User: The target is an Rrf2 family transcriptional regulator from the Patescibacteria group.

Target sequence: MFNINERTHSGLILMTCLAEQVGEFMTLKYVAQRMKLSEGYLEEVAAALRSAGLITGRTGPKGGYALTRPPEKITTEDVVTALEGPIALVGCQSNGIACPVEGGCSSKRVWNALQRKIQSSLRETTLAEIASA

Starting nanobody, numbered sequentially along the chain: QVQLQESGGGLEQPGGSLRLSCATSGVSARILTIGWYRQAPGKQRELVATFLDDGSTYYADFVEGRFTISRDNAKNTVYLQMNGLRPEDTAVYYCHAFIRLEDGTEEDFYWGQGTQVTVSS

Here is the predicted structure of the unmutated complex.
Amino acid sequence: MFNINERTHSGLILMTCLAEQVGEFMTLKYVAQRMKLSEGYLEEVAAALRSAGLITGRTGPKGGYALTRPPEKITTEDVVTALEGPIALVGCQSNGIACPVEGGCSSKRVWNALQRKIQSSLRETTLAEIASA
Amino acid sequence: QVQLQESGGGLEQPGGSLRLSCATSGVSARILTIGWYRQAPGKQRELVATFLDDGSTYYADFVEGRFTISRDNAKNTVYLQMNGLRPEDTAVYYCHAFIRLEDGTEEDFYWGQGTQVTVSS
Repeated sequence: MFNINERTHSGLILMTCLAEQVGEFMTLKYVAQRMKLSEGYLEEVAAALRSAGLITGRTGPKGGYALTRPPEKITTEDVVTALEGPIALVGCQSNGIACPVEGGCSSKRVWNALQRKIQSSLRETTLAEIASA
Repeated sequence: QVQLQESGGGLEQPGGSLRLSCATSGVSARILTIGWYRQAPGKQRELVATFLDDGSTYYADFVEGRFTISRDNAKNTVYLQMNGLRPEDTAVYYCHAFIRLEDGTEEDFYWGQGTQVTVSS
């Protein structure tokens, strides 16, 4: 039922590669070759991660990307949110989309409870734990 | 030009203490993170402790409460107080900073030259 899309999966791969050398820049070409991913796709992913402040980029021959914080201070929720936005299981949980049967929609309670459990689990899992697994 | 200068390394006995200093100098810039890495012979550099942009601190698990990072903003200096030293703490300790340059166009990492800490076995 729940599938992690290619964007989120690639973003976690990129982040775990960067976690290996905190404080140093790594090129997307190197990550793409090592992890057998498209470099162009990684550029889109890196842009989103950079916009969220999770990575920083530098151009030029010594350039690439690096984490802005220790992996222990980056959660899986931070990465997912940067790539997909706030977690919403159904449309009416999203900002700007009203539930047309609000007040009478009993299933919304189930999805809100599950959403909170998913958010809690992602918040408790750090990038460092993923990189060490 | 931002520069980091470490001092305070040396030889100690197990259980002993050392205090490392990292003086920062250069063009006025916003320091986002600043802290300490170490590298033992034949091993990769690893983060020891750092101040984060929000002012909070981070310590690696192997520190186990033995080290304390502090700073004196008036002196532009960051310290690492190392207590309860063990032989496995033997390494070159590097000051490391993530800095947003004052012109606002670039963020970069800076390394000090390193200071040797040796704990006899």

Model: All structures and outcomes here are model predictions, not experimental findings.

User: What does L52I+T57R+F109I do to the nanobody?

Model: Predicted binding is reduced. The mutations lie in CDR2 and CDR3, but neither this variant nor the starting design docks reliably, so contacts cannot explain the result. The start remains the parent.

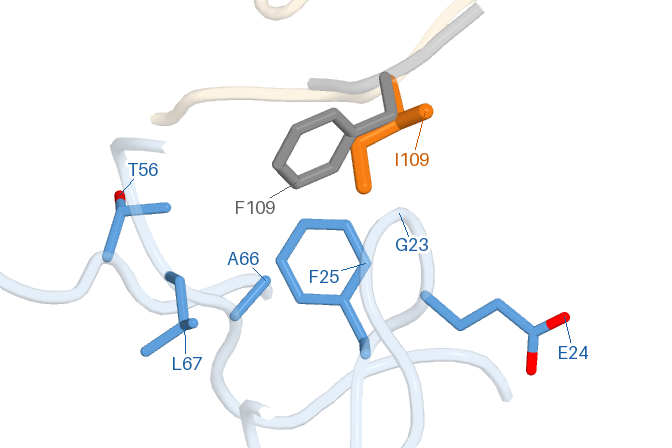
Binder mutation F109I near target G23, F25 and A66, with the old side chain gray, the new one orange and target residues blue. Throughout, dashed lines are the polar contacts of just the one model drawn; the text follows the consensus of the predictions, so the two can differ.

User: What about T33L+E107S?

Model: The calculation disfavors it. CDR1 gains a hydrophobic side chain and CDR3 loses a charge, with no dependable binding arrangement to interpret.

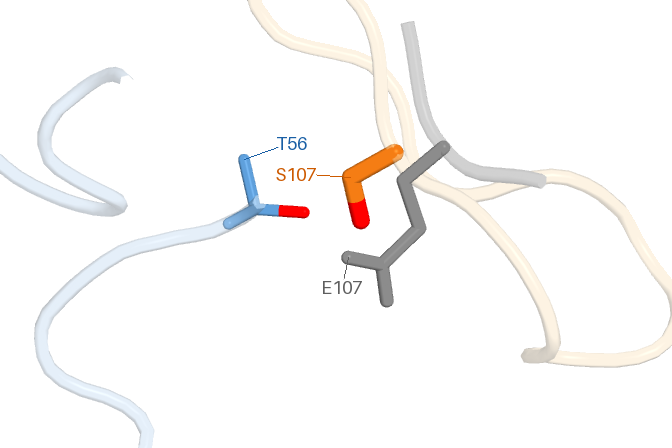
Binder mutation E107S beside target T56.

User: And T57L+D108H+F109Y?

Model: This is a poorer predicted binder. A greasier CDR2 and a less acidic CDR3 leave its placement uncertain.

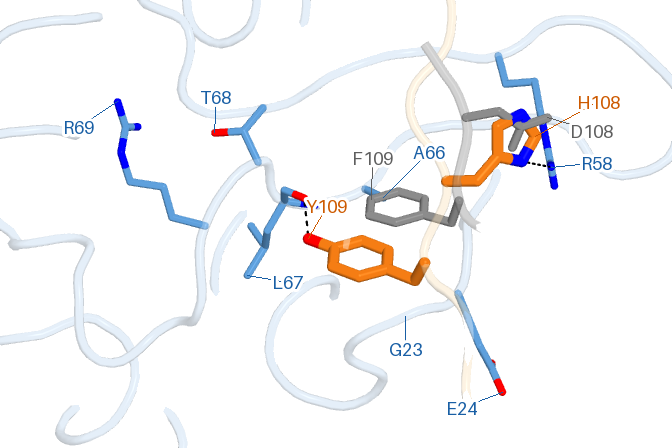
Binder mutations F109Y and D108H near target G23, E24, R58 and A66.

User: How does L52Y+T57M fare?

Model: It is expected to be a weaker binder. Both CDR2 side chains grow, and the nanobody still finds no clear site.

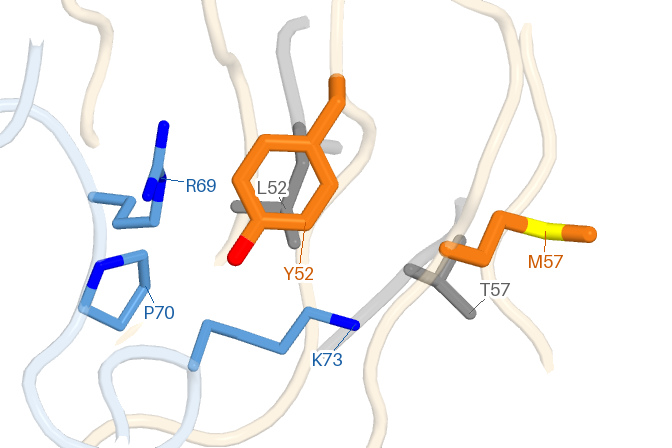
Binder mutations L52Y and T57M near target R69, P70 and K73.

User: What happens with T33Q+Y58W+F98H?

Model: Predicted binding is reduced. Every CDR changes, but the complex is too uncertain to suggest a cause.

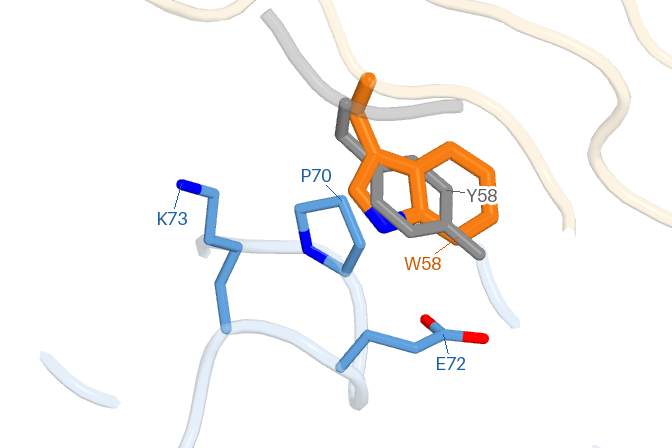
Binder mutation Y58W near target P70, E72 and K73.

User: And F98L+T105K+E106D?

Model: Predicted binding is improved, and this variant becomes the parent. CDR3 now takes a defined position along a target strand. Binder L98 rests against target T56, binder K105 makes a backbone hydrogen bond to target R50, and binder D106 hydrogen-bonds to target T59. The smaller side chains at 98 and 106 may let the loop settle, though no mutation can be credited alone.

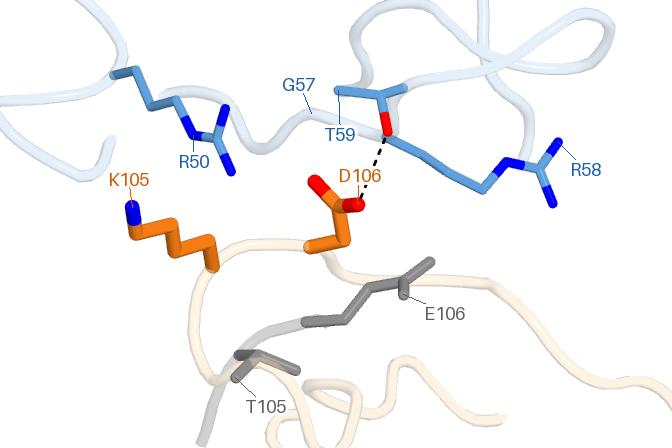
Binder mutations E106D and T105K near target R50, G57, R58 and T59.

User: What does H96S+K105W+D106K do?

Model: It is strongly disfavored by the calculation, and the defined docking disappears. In the parent, binder H96 touches target G23 and hydrogen-bonds to its backbone, while binder K105 and D106 engage target R50 and T59. Serine may be too short to reach, and lysine at 106 may be repelled by the target's arginines, but the effects cannot be separated.

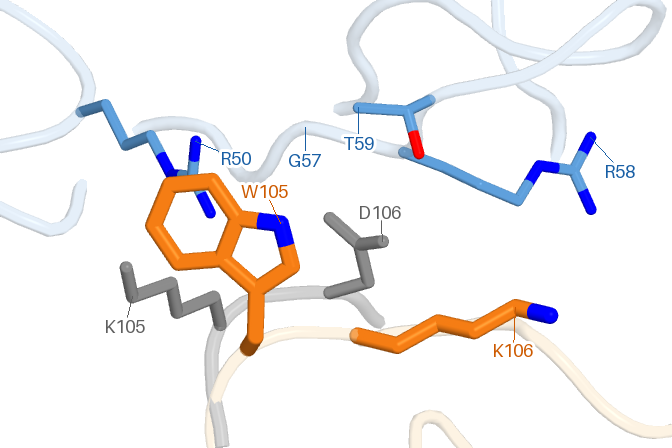
Binder mutations D106K and K105W near target R50, R58 and T59.

User: What about E107S alone?

Model: Predicted binding is greatly improved, making this the new parent. Serine keeps the glutamate's packing and hydrogen bond with target T56, and its backbone pairing with target G57. The salt bridge from 107 to target R50 goes, as do binder H96's contacts with target G23.

Those losses do not explain a gain. Possibly a small polar residue fits the strand better and leaves target R50 to binder D106, which forms a salt bridge with it in this design. The same mutation is disfavored alongside T33L in the starting design, so context matters.

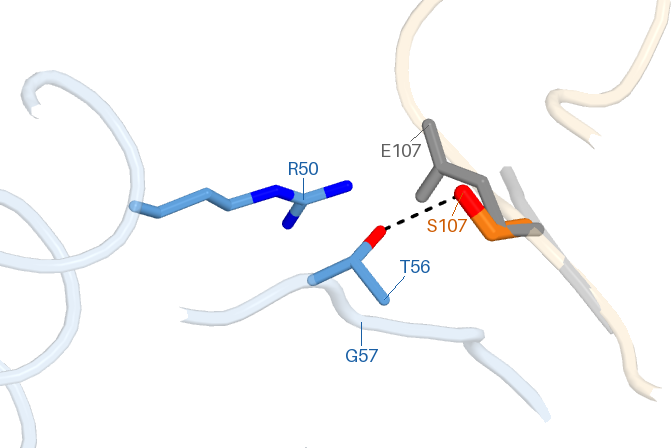
Binder mutation E107S near target R50, T56 and G57.

User: How does D103G+K105E+S107A compare?

Model: It is a poorer predicted binder. Binder position 103 has no lasting target contact either way. Binder E105 only grazes target R50 and T56, without the backbone hydrogen bond. Binder A107 still touches target T56 but loses the hydrogen bonds to it and to G57, and binder D106 stops packing against target R58. A looser hold on the strand is a plausible cause.

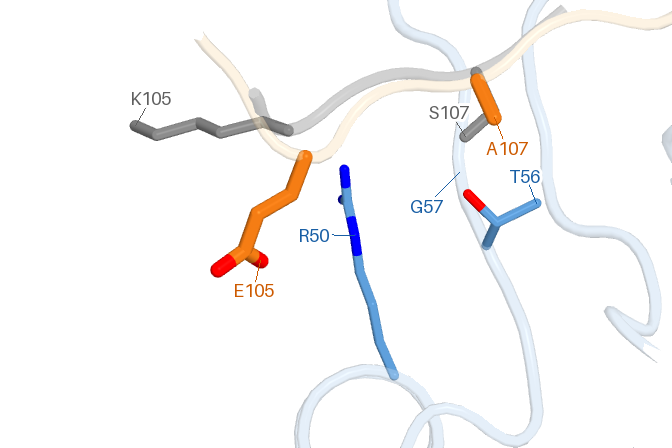
Binder mutations S107A and K105E near target R50, T56 and G57.

User: And Y58W+S107F?

Model: This is expected to be a much weaker binder. In CDR2, tryptophan still lies against target P70, E72 and K73, but lacks tyrosine's hydrogen bond to E72. Binder F107 keeps the backbone pairing with target G57 and the packing against T56, without the hydrogen bond to T56. Both mutations trade a hydroxyl for bulk, and either could be costly.

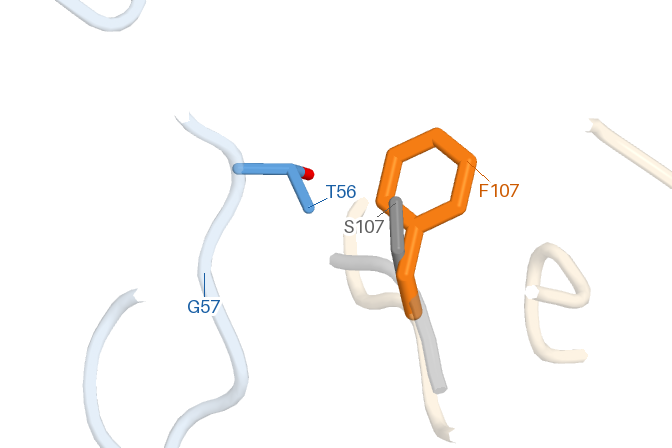
Binder mutation S107F beside target T56 and G57.

User: What happens with T50R+F109S?

Model: Predicted binding is sharply reduced, and the placement becomes unreliable. In the parent, binder F109 covers target G23, E24, F25 and A66, while binder T50 just brushes target P70. Serine probably leaves that patch uncovered, and arginine may crowd the CDR2 side of the interface.

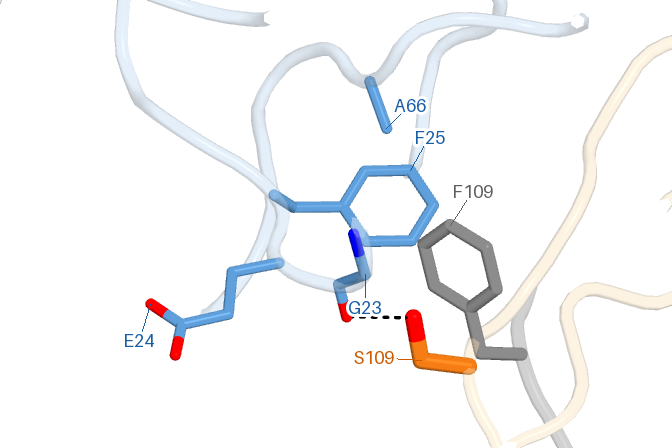
Binder mutation F109S near target G23, E24, F25 and A66.

User: What about L52I+D106E+F109W?

Model: The calculation strongly disfavors it, and no trustworthy docking remains. The mutations look conservative, but all alter contact residues. Binder L52 leans on target P70 and K73, binder D106 engages target R50, R58 and T59, and binder F109 covers the target's G23 loop. Changed branching, extra length or a larger ring could each spoil the fit.

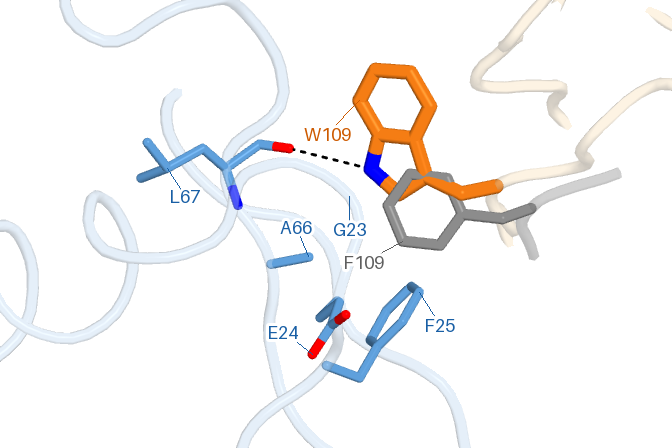
Binder mutation F109W near target G23, E24, F25 and A66.

User: How does R30N+K105E fare?

Model: Predicted binding is essentially unchanged, so the parent stays. Binder position 30, in CDR1, has no persistent target contact with either residue. Binder E105 keeps the hydrogen bond to target R50, and because that bond uses the backbone, it may be indifferent to the charge reversal.

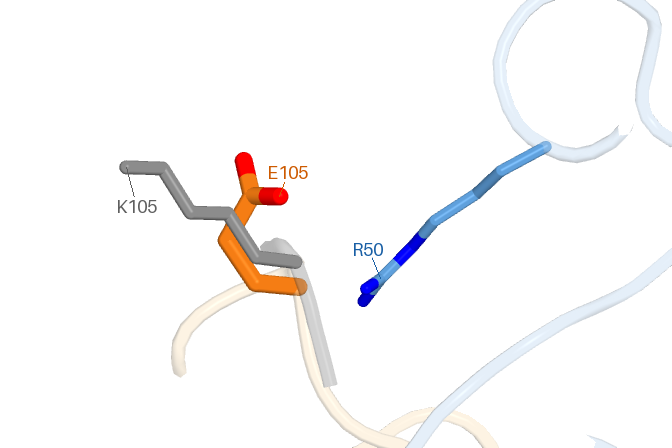
Binder mutation K105E beside target R50.

User: And K105E+S107A?

Model: Predicted binding is reduced. The backbone bonds to target R50 and G57 survive, but binder A107 touches target T56 without hydrogen-bonding, and binder D106 loses its bond to target T59. Since K105E is tolerated alongside R30N, the missing serine hydroxyl is the likelier cause. Small size alone seems insufficient at 107.

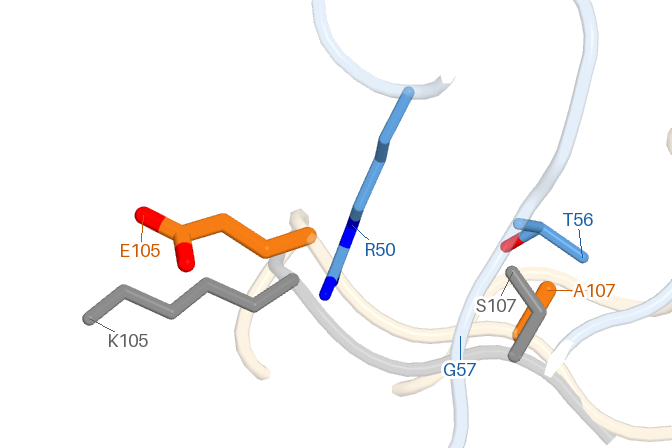
Binder mutations S107A and K105E beside target R50, T56 and G57.

User: What does F109Y do alone?

Model: It gives a poorer predicted binder. Tyrosine touches target G23, E24, F25 and A66 just as phenylalanine does, so the contacts do not explain the drop. Its hydroxyl may add unwanted bulk or be partly buried without a partner.

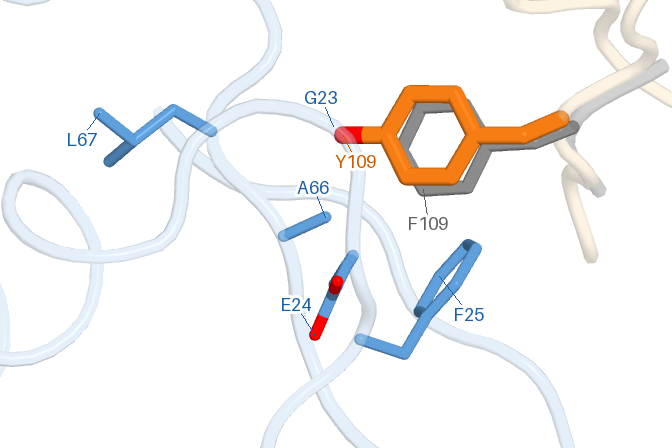
Binder mutation F109Y near target G23, E24, F25 and A66.

User: What about R30N+F109M?

Model: The calculation favors it, and it becomes the parent. Binder N30 makes no stable contact. Binder M109 lies against target G23, E24 and F25 but gives up A66. Binder H96 and framework Y37 gain hydrogen bonds to the backbone of target G23, with Y37 also packing there, while binder D106 loses its packing against target R58. Flexible, hydrophobic methionine may let its neighbors approach the target loop. It is the likelier contributor, though no variant isolates it.

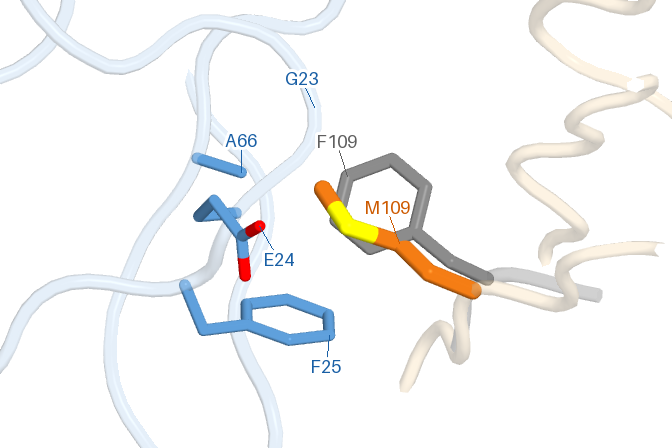
Binder mutation F109M near target G23, E24, F25 and A66.

User: And L32G+L52W+D106H?

Model: This is expected to be a far weaker binder, and the nanobody shifts on the target. Binder G32 loses leucine's faint contact with target T56 and T68. Binder W52 keeps target P70, leaves K73 and spreads over V22, L67, T68 and R69. Binder H106 hydrogen-bonds to target R50 and touches G57 and T59, but the salt bridge and the T59 hydrogen bond are gone. Framework Y37 and L47 also rearrange their contacts. The bulky tryptophan, lost charge and more flexible CDR1 could all contribute.

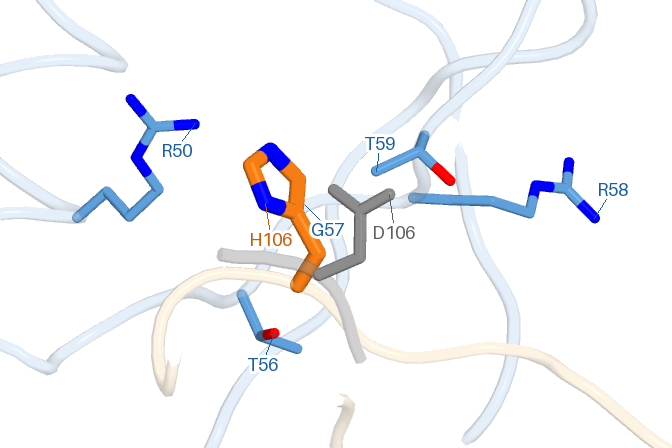
Binder mutation D106H near target R50, G57, R58 and T59.

User: Which design comes out best overall?

Model: The one carrying R30N+F98L+T105K+E106D+E107S+F109M. It is a far better predicted binder than the start, with a confidently modelled interface.

Final sequence: QVQLQESGGGLEQPGGSLRLSCATSGVSANILTIGWYRQAPGKQRELVATFLDDGSTYYADFVEGRFTISRDNAKNTVYLQMNGLRPEDTAVYYCHALIRLEDGKDSDMYWGQGTQVTVSS

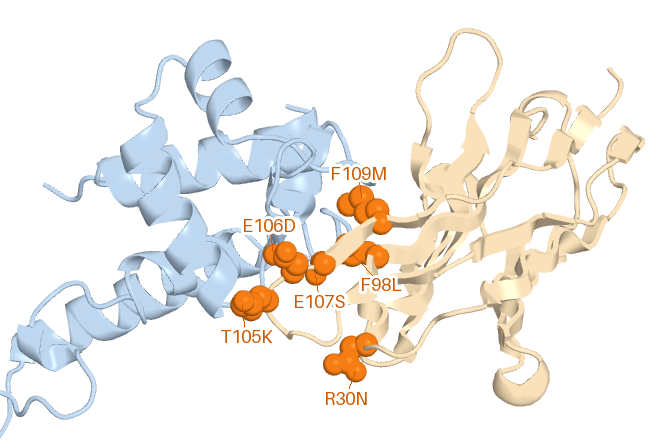
The whole final complex, with the target pale blue, the binder pale orange and side chains that differ from the start as orange spheres.

User: What does this target want from a binder?

Model: The predictions favor a CDR3 that pairs with the target strand from T56 to R58. Binder 107 does best as serine, small and able to hydrogen-bond to target T56. On either side, binder D106 engages target R50 and T59, and binder D108 forms a salt bridge with target R58. Binder L98 adds packing against target T56, while binder positions 105 and 30 appear more permissive.

At the target's G23 loop, the calculation favors a medium-sized hydrophobic residue at binder 109, supported by binder Y37, H96 and W111. Around target P70, binder L47, L52 and Y58 supply packing, and the tyrosine also hydrogen-bonds to target E72.

The predictions argue most directly against glutamate at binder 107 and tyrosine at 109. They also disfavor variants with alanine or phenylalanine at 107, serine or tryptophan at 109, or replacements for binder L52, Y58 or D106, although that evidence comes from combined mutations.